A minibinder against the UTRA domain-containing protein of Frankiaceae, one substitution after another

The most distinctive residue of this binding site is a glutamate in the middle of a run of three, on a target strand where acidic side chains give way to an isoleucine and a threonine. The target is a UTRA domain-containing protein from Frankiaceae, and the sequence below may be only one domain of it. UTRA domains are best known as the ligand-sensing parts of bacterial transcription regulators. No binding was measured for anything described here: the structures and the effects are all computed.

Target sequence: RRPQASNESTSPFARSVAASGGRASWNHKTTRETADEQTAERLAIQSSDPVIVTRYLYLYDGTPIQTATSWEPAALTAGTPIELPEEGAAIGVVARFDLIGHRIDSVEEEITARPPTADEVTTLQLPPGVSTLVMKRTYRAGDTPVETADIVMAGHRSVLSYRLAVN
Starting binder sequence: RRLSKEDIEEFQEELREIFEQMVEMLAQGKDVEEIEREFEEQFEELENKYDVDFEFSIEYDDGDGKFTVSVRYSFR

Predicted complex (target, then binder):
């Protein structure tokens, strides 16, 4: 399988930004950590079970507009070609888990519009009075949760967010 | 038989657009019942277009200004 350009053809974020006429970029870091209680509940694993965590910062023309944190049970991905989500042959959670036999067939999402936390103000460089759109998403293969994520979007700066300002 | 990866991603993008419209209506001062009625048909159309099972609920906490939409969808 041949790698493709990350910002033009395969990333859902890059496609959304390109539709607006801007340029997407992002950075990421993957670490092995242990699950806290909330993450363990969302992934149907035990607290302190090992998880693979990837933290993303997404930028539109160099300005931060979105962060994400993705947790995957290490029991599912460690030692496989997809262990590092951004360094493997497949792009995206659905395609990655399909490669190791965990076909995703359902999704739960919770989307909240709320005022930002102090950390969110700093990370997303938010001016006063800007709200965030926060998504918690869990992908499942049958009864098995395979990935859960927190996605935080700047209400005034995302490609889609000119409509999302909550005052 | 089953939706392609691209179809799943397209569904998720359309769903996100609906969420954004709902948040915009809230910012315009519309109440949750009006928002839910306005978009119930859109959710049903999305469900039929992509052949997915789709459930949603909407909550608004007036005290903290928190607007929450919860969805679950399964692909066939």
């Amino acid at each position: 399988r041949r790698p493709q350009a990350s910002n033009e053809s395969t990333s859902p974020f890059a496609r959304s930004v390109a539709a607006s006429g801007g340029r997407a970029s992002w950075n990421h870091k993957t670490t092995r950590e242990t699950a806290d209680e909330q993450t363990a509940e969302r992934l149907a694993i035990q607290s302190s079970d090992p998880v693979i965590v990837t933290r993303y910062l997404y930028l539109y023309d160099g300005t931060p507009i979105q962060t994400a944190t993705s947790w995957e049970p290490a029991a599912l991905t460690a030692g496989t070609p997809i262990e590092l989500p951004e360094e493997g042959a497949a792009i995206g959670v659905v395609a990655r888990f399909d490669l190791i036999g965990h076909r995703i067939d359902s999704v739960e999402e919770e989307i909240t519009a709320r005022p930002p936390t102090a950390d969110e103000v700093t990370t997303l460089q938010l001016p006063p009075g800007v709200s965030t759109l926060v998504m918690k998403r869990t992908y499942r293969a049958g009864d098995t949760p395979v990935e859960t994520a927190d996605i935080v979007m700047a209400g005034h700066r995302s490609v889609l967010s000119y409509r999302l300002a909550v005052n | 038989r089953r939706l392609s990866k691209e179809d799943i991603e397209e569904f998720q993008e359309e769903l996100r657009e609906i969420f954004e419209q709902m948040v915009e209506m809230l910012a315009q001062g519309k109440d949750v019942e009006e928002i839910e009625r306005e978009f119930e048909e859109q959710f049903e159309e999305l469900e039929n277009k992509y052949d997915v099972d789709f459930e949603f609920s909407i909550e608004y906490d007036d005290g903290d200004g928190k607007f929450t939409v919860s969805v679950r969808y399964s692909f066939r």

That central glutamate is the target's E109, with E108 and E110 on either side and I111 and T112 just beyond. In the starting model, the binder's strand 2 ran alongside this stretch and paired with it backbone to backbone, while Y73 of the binder packed on the target's V107 and E109 and hydrogen-bonded to E109. The binder's helix 1 lay across the neighbouring surface, with F19 on the target's I111, V23 on L133 and Q12 hydrogen-bonded to Y139. Each design below was compared with the best design so far, and a substitution was carried forward only if it became part of a new best.

The first design carried L15S, in the binder's helix 1, where L15 made only slight contact with the target's E109. The L15S variant was predicted to lose affinity, so L15 stayed. S15 had no steady contact with the target, and the binder's V71 no longer packed on E109, although I8 gained packing on V94. A likely reason is that serine is smaller and more polar than leucine, and gave up nonpolar surface.

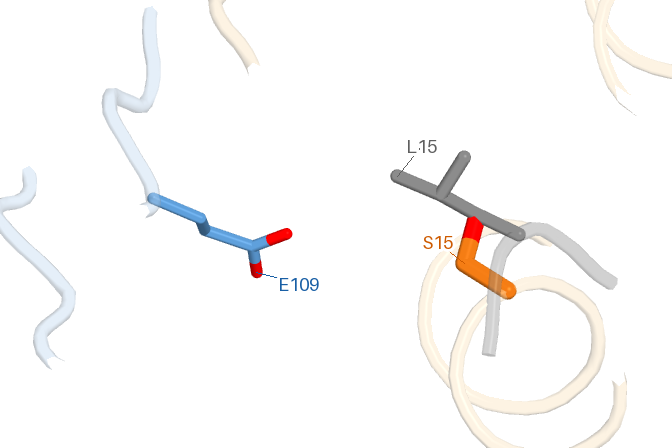
Close-up of L15S, with the old side chain in gray, the new one in orange and the target's E109 in blue. Only one of the repeated predictions is pictured each time, with dashes for its possible hydrogen bonds; only those that persist from model to model count as bonds in the text.

The next design carried F75Y, in the loop after the binder's strand 2. F75 packed on the target's D105 and paired with it through the backbone. With F75Y in place, the binder plausibly bound the target much worse, and F75 was kept. The model did not settle on a reliable placement for this variant, so its contacts cannot be read and the cause stays open.

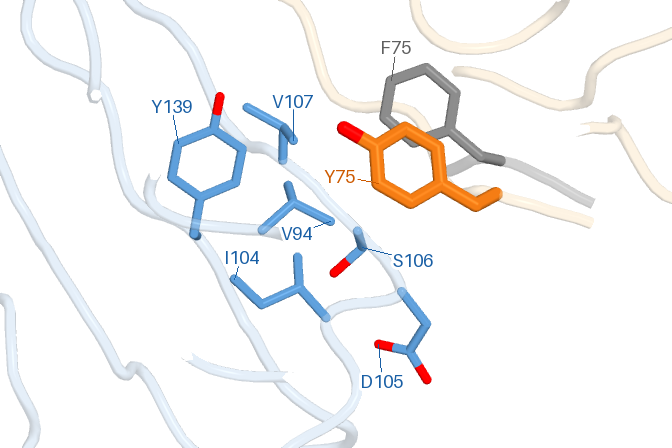
Close-up of F75Y, with the target's V94, I104, D105, S106, V107 and Y139.

F67Y + V69N followed, both in the binder's strand 2. F67 paired through its backbone with the target's A113, and V69 did the same with I111. With both substitutions made, binding to the target was likely to be far poorer, and neither was carried forward. No trustworthy arrangement came out of the model. Asparagine is more polar than valine and may have suited the ground near I111 badly, but the two changes came together and the harm cannot be assigned to either.

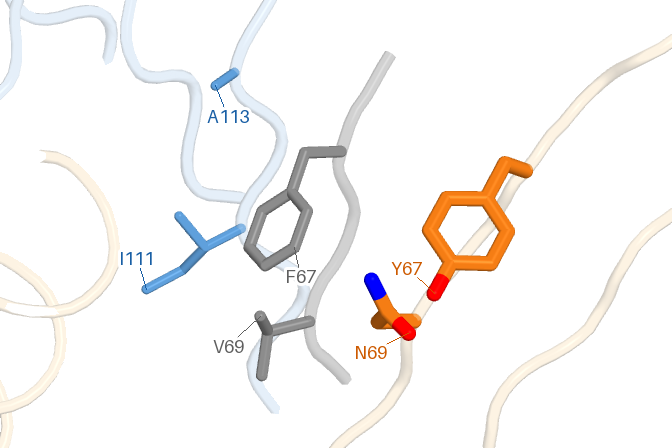
Close-up of V69N and F67Y, with the variant laid onto the earlier design's pose and the target's I111 and A113 drawn.

K66Y came next, near the start of the binder's strand 2, where K66 packed on the target's T112. Relative to the best design so far, K66Y was predicted to make the binder a poorer binder of the target, so K66 remained. Y66 reached different neighbours, packing on A113, R114 and P115, while the binder's V71 lost its packing on E109. The new contacts alone do not explain the decline.

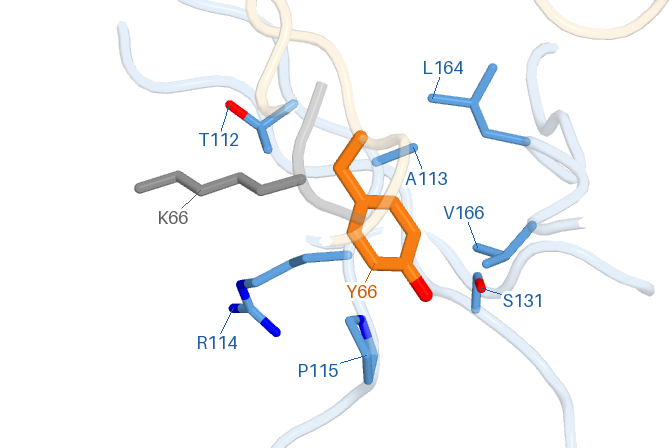
Close-up of K66Y, with the target's T112, A113, R114, P115, S131, L164 and V166.

The next design carried F19L, in the middle of the binder's helix 1, where F19 packed on the target's I111. The F19L variant was predicted to gain a large amount of affinity, and it became the best design so far, with L19 carried forward. L19 still packed on I111. Nearby, the binder's T68 took up packing on T112 as K66 gave it up. Leucine is smaller than phenylalanine and not aromatic, which may have let it sit better against isoleucine.

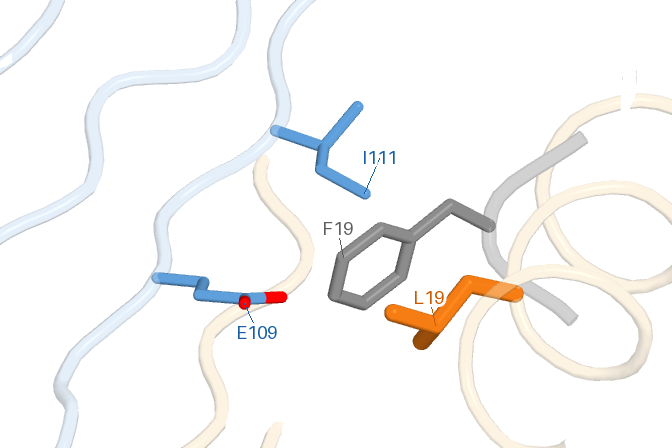
Close-up of F19L, with the target's E109 and I111.

R16L + Y73M was built on that design. R16, in the binder's helix 1, only grazed the target's M135, whereas Y73, in strand 2, paired with V107 through its backbone, packed on V107 and E109, and hydrogen-bonded to E109. With R16L + Y73M in place, the binder plausibly bound the target much worse, and both original residues were kept. The variant had no dependable modelled pose. Methionine cannot replace tyrosine's hydroxyl, a possible reason, though R16L may have contributed.

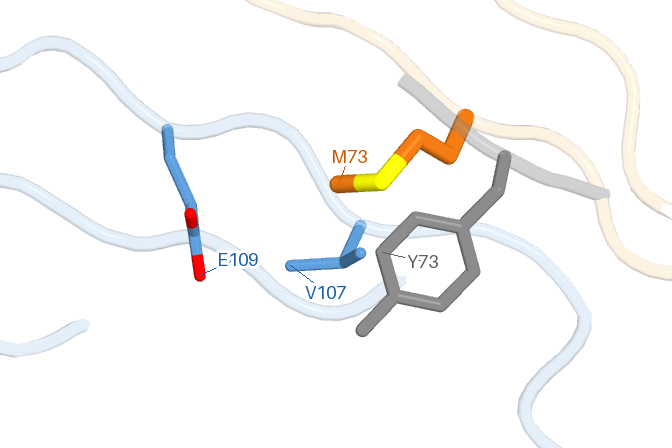
Close-up of Y73M, with the target's V107 and E109.

E9R reversed a charge in the binder's helix 1, at a position where E9 had no steady contact with the target. With E9R made, binding to the target was likely to be far poorer, and E9 was retained. R9 came close to the target's R15, and the whole pose shifted. The binder's R72 lost its salt bridge with E108 and R2 its packing on R103, while T68 exchanged packing on T112 for a hydrogen bond to it. Repulsion between two positive charges is the likely trigger.

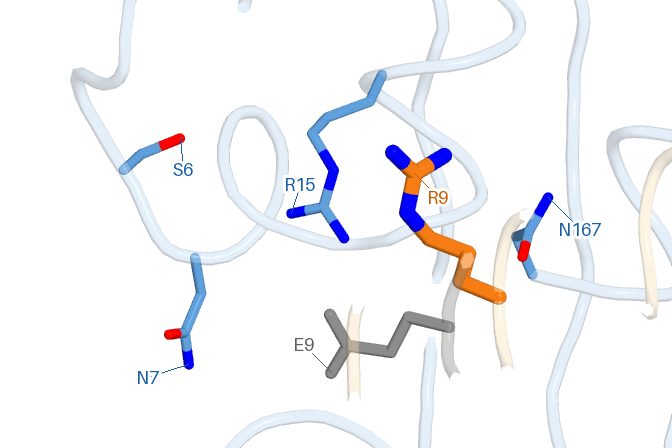
Close-up of E9R, with the target's S6, N7, R15 and N167.

E10D + E17D shortened two acidic residues of the binder's helix 1, neither of which had a steady contact with the target. Relative to the best design so far, E10D + E17D was predicted to make an equivalent binder of the target, and neither was carried forward. D10 formed a salt bridge with the target's R15, while D17 still touched nothing steadily. Both substitutions kept the negative charge, which may be why so little changed.

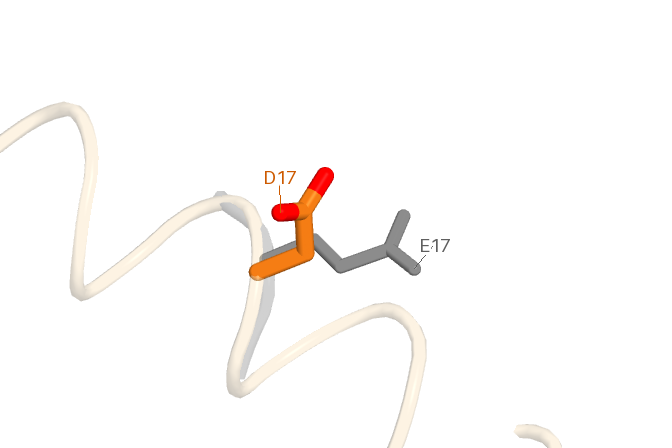
Close-up of E17D, with the old binder laid onto the new pose and no target residue close enough to be drawn.

D64V lay in a loop of the binder, ahead of strand 2, and D64 had no steady contact with the target. The D64V variant was predicted to lose affinity, so D64 stayed. V64 made no steady contact either, and the binder's V23 even gained packing on I111. The contacts therefore do not explain the loss.

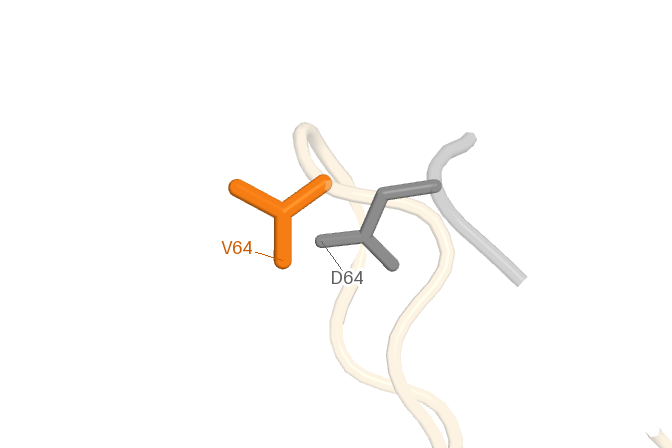
Close-up of D64V, with no target residue close enough to be drawn.

Y73T returned to the strand 2 tyrosine that packed on the target's V107 and E109 and hydrogen-bonded to E109. With Y73T in place, the binder plausibly bound the target much worse, and Y73 was kept. T73 preserved the backbone pairing with V107 but lost the other contacts. Elsewhere the binder's K5 gained a salt bridge with D98, F75 packed on S106, Q12 moved its hydrogen bond from Y139 to E109, and V71 lost its packing on E109. Threonine is probably too small to cover what tyrosine covered.

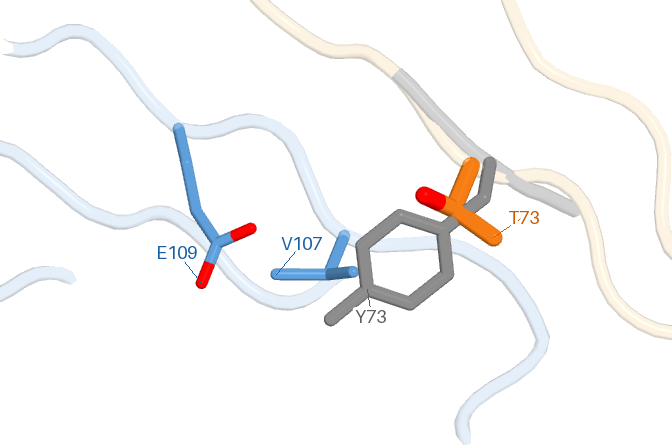
Close-up of Y73T, with the target's V107 and E109.

E13A removed a charge from the binder's helix 1, where E13 formed a salt bridge with the target's R15. With E13A made, binding to the target was likely to be comparable, and E13 stayed. A13 packed on P12, and the binder's V23 gained packing on I111. These small nonpolar contacts may have offset the lost charge pair.

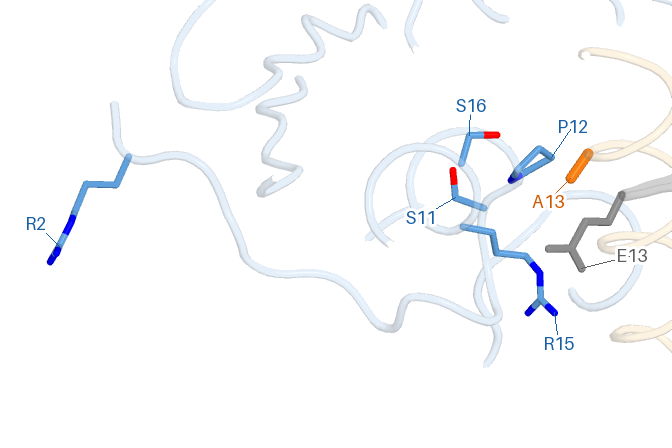
Close-up of E13A, with the target's R2, S11, P12, R15 and S16.

Y73F kept the aromatic ring at the binder's position 73 and removed only the hydroxyl of the residue that packed on V107 and E109 and hydrogen-bonded to E109. Relative to the best design so far, Y73F was predicted to make the binder a much poorer binder of the target, so Y73 remained. No reliable pose was obtained. The missing hydroxyl, and with it the hydrogen bond to E109, is the likely reason.

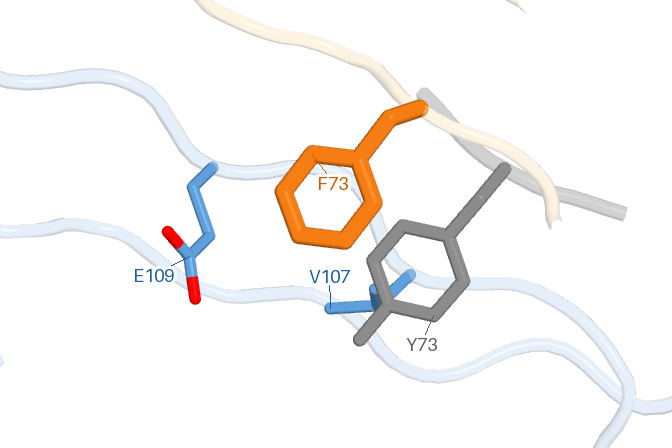
Close-up of Y73F, with the target's V107 and E109.

K5Q + T68V paired a change near the start of the binder's helix 1 with one in strand 2. K5 packed on the target's A95, and T68 on E110 and T112. The K5Q + T68V variant was predicted to gain a large amount of affinity, and it became the best design so far, with both substitutions carried forward. Q5 packed on G92 and A95, and its side chain hydrogen-bonded to the backbone of V94 and A95. V68 kept only the packing on E110. The binder's R2 gained a salt bridge with D98 and a hydrogen bond to the backbone of I104, and E9 packed on P12. Glutamine's uncharged polar side chain may suit exposed backbone, but the share of each substitution is unknown.

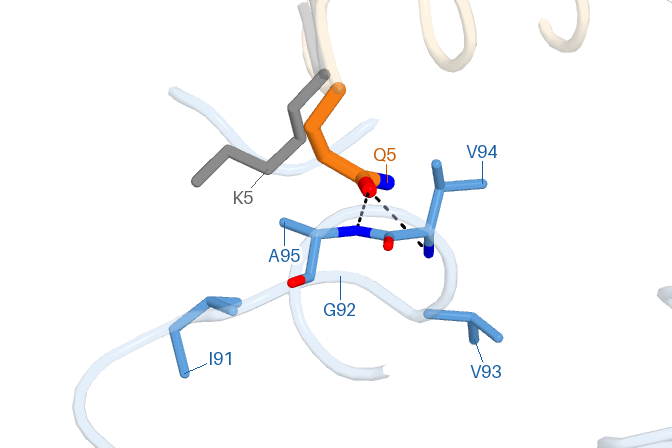
Close-up of K5Q, with the old binder laid onto the new pose and the target's I91, G92, V93, V94 and A95 drawn.

E17Q neutralized a helix 1 residue of the binder that now formed a salt bridge with the target's R163. With E17Q in place, the binder plausibly bound the target about the same, and E17 was kept. Q17 had no steady contact with the target. The salt bridge, perhaps because it was exposed to water, seems to have added little.

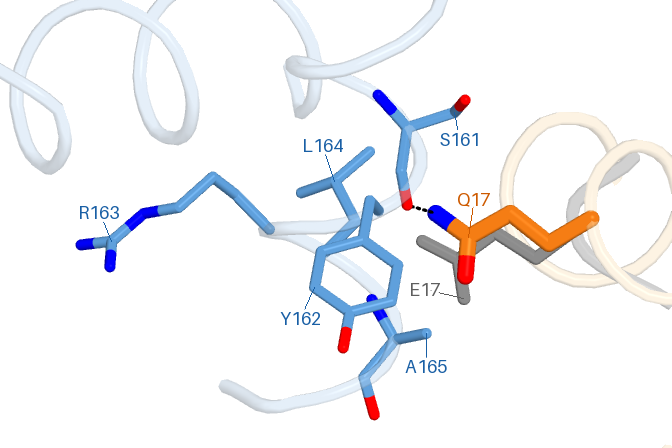
Close-up of E17Q, with the target's S161, Y162, R163, L164 and A165.

V71T sat in the binder's strand 2, where V71 paired with the target's E109 through the backbone and packed on it. With V71T made, binding to the target was likely to be comparable, and V71 stayed. T71 kept the backbone pairing and exchanged the packing for a hydrogen bond to E109, a trade that may have come out even.

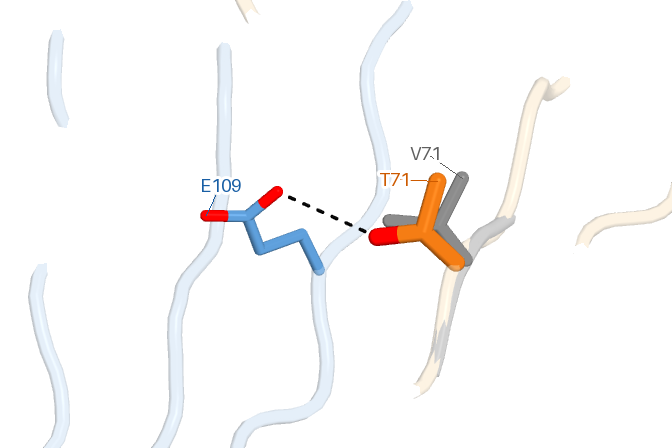
Close-up of V71T, with the target's E109.

K30M replaced a charged loop residue of the binder that had no steady contact with the target. Relative to the best design so far, K30M was predicted to make an equivalent binder of the target, and it was not carried forward. M30 made no steady contact either, which fits a position away from the interface.

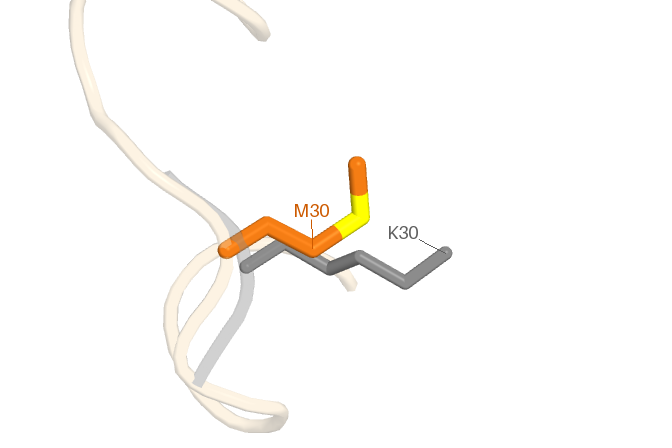
Close-up of K30M, with no target residue close enough to be drawn.

The best design overall was therefore the starting binder with F19L, K5Q and T68V, predicted to bind far better than the start.

Final binder sequence: RRLSQEDIEEFQEELREILEQMVEMLAQGKDVEEIEREFEEQFEELENKYDVDFEFSIEYDDGDGKFVVSVRYSFR

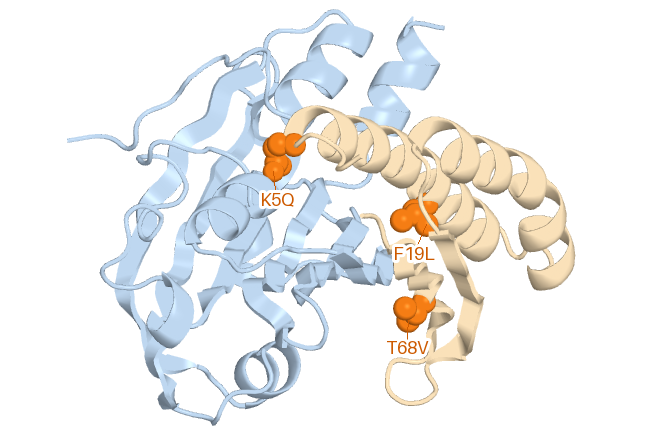
The whole final complex, with the target in pale blue, the binder in pale orange and the side chains that differ from the start as orange spheres.

For this target, the predictions favor a binder strand that pairs with the stretch from D105 to A113 and carries a tyrosine at position 73. That tyrosine is the clearest requirement: threonine and phenylalanine each cost a great deal on their own, and methionine did so alongside R16L. Nearby, the predictions favor phenylalanine over tyrosine at position 75 and lysine over tyrosine at 66, while 71 accepted valine or threonine. Positions 67 and 69 are best left as phenylalanine and valine, although they were only tested together.

On the helix, the predictions favor leucine at 19, facing the target's I111, and leucine rather than serine at 15. Glutamine at 5 with valine at 68 was favored as a pair. Near the target's R15, a positive charge at position 9 is the thing to avoid, yet a negative charge is not needed everywhere: alanine at 13 did as well as glutamate, and so did glutamine at 17. Residues without target contacts can still matter, as D64 showed, so they should not be assumed free to change.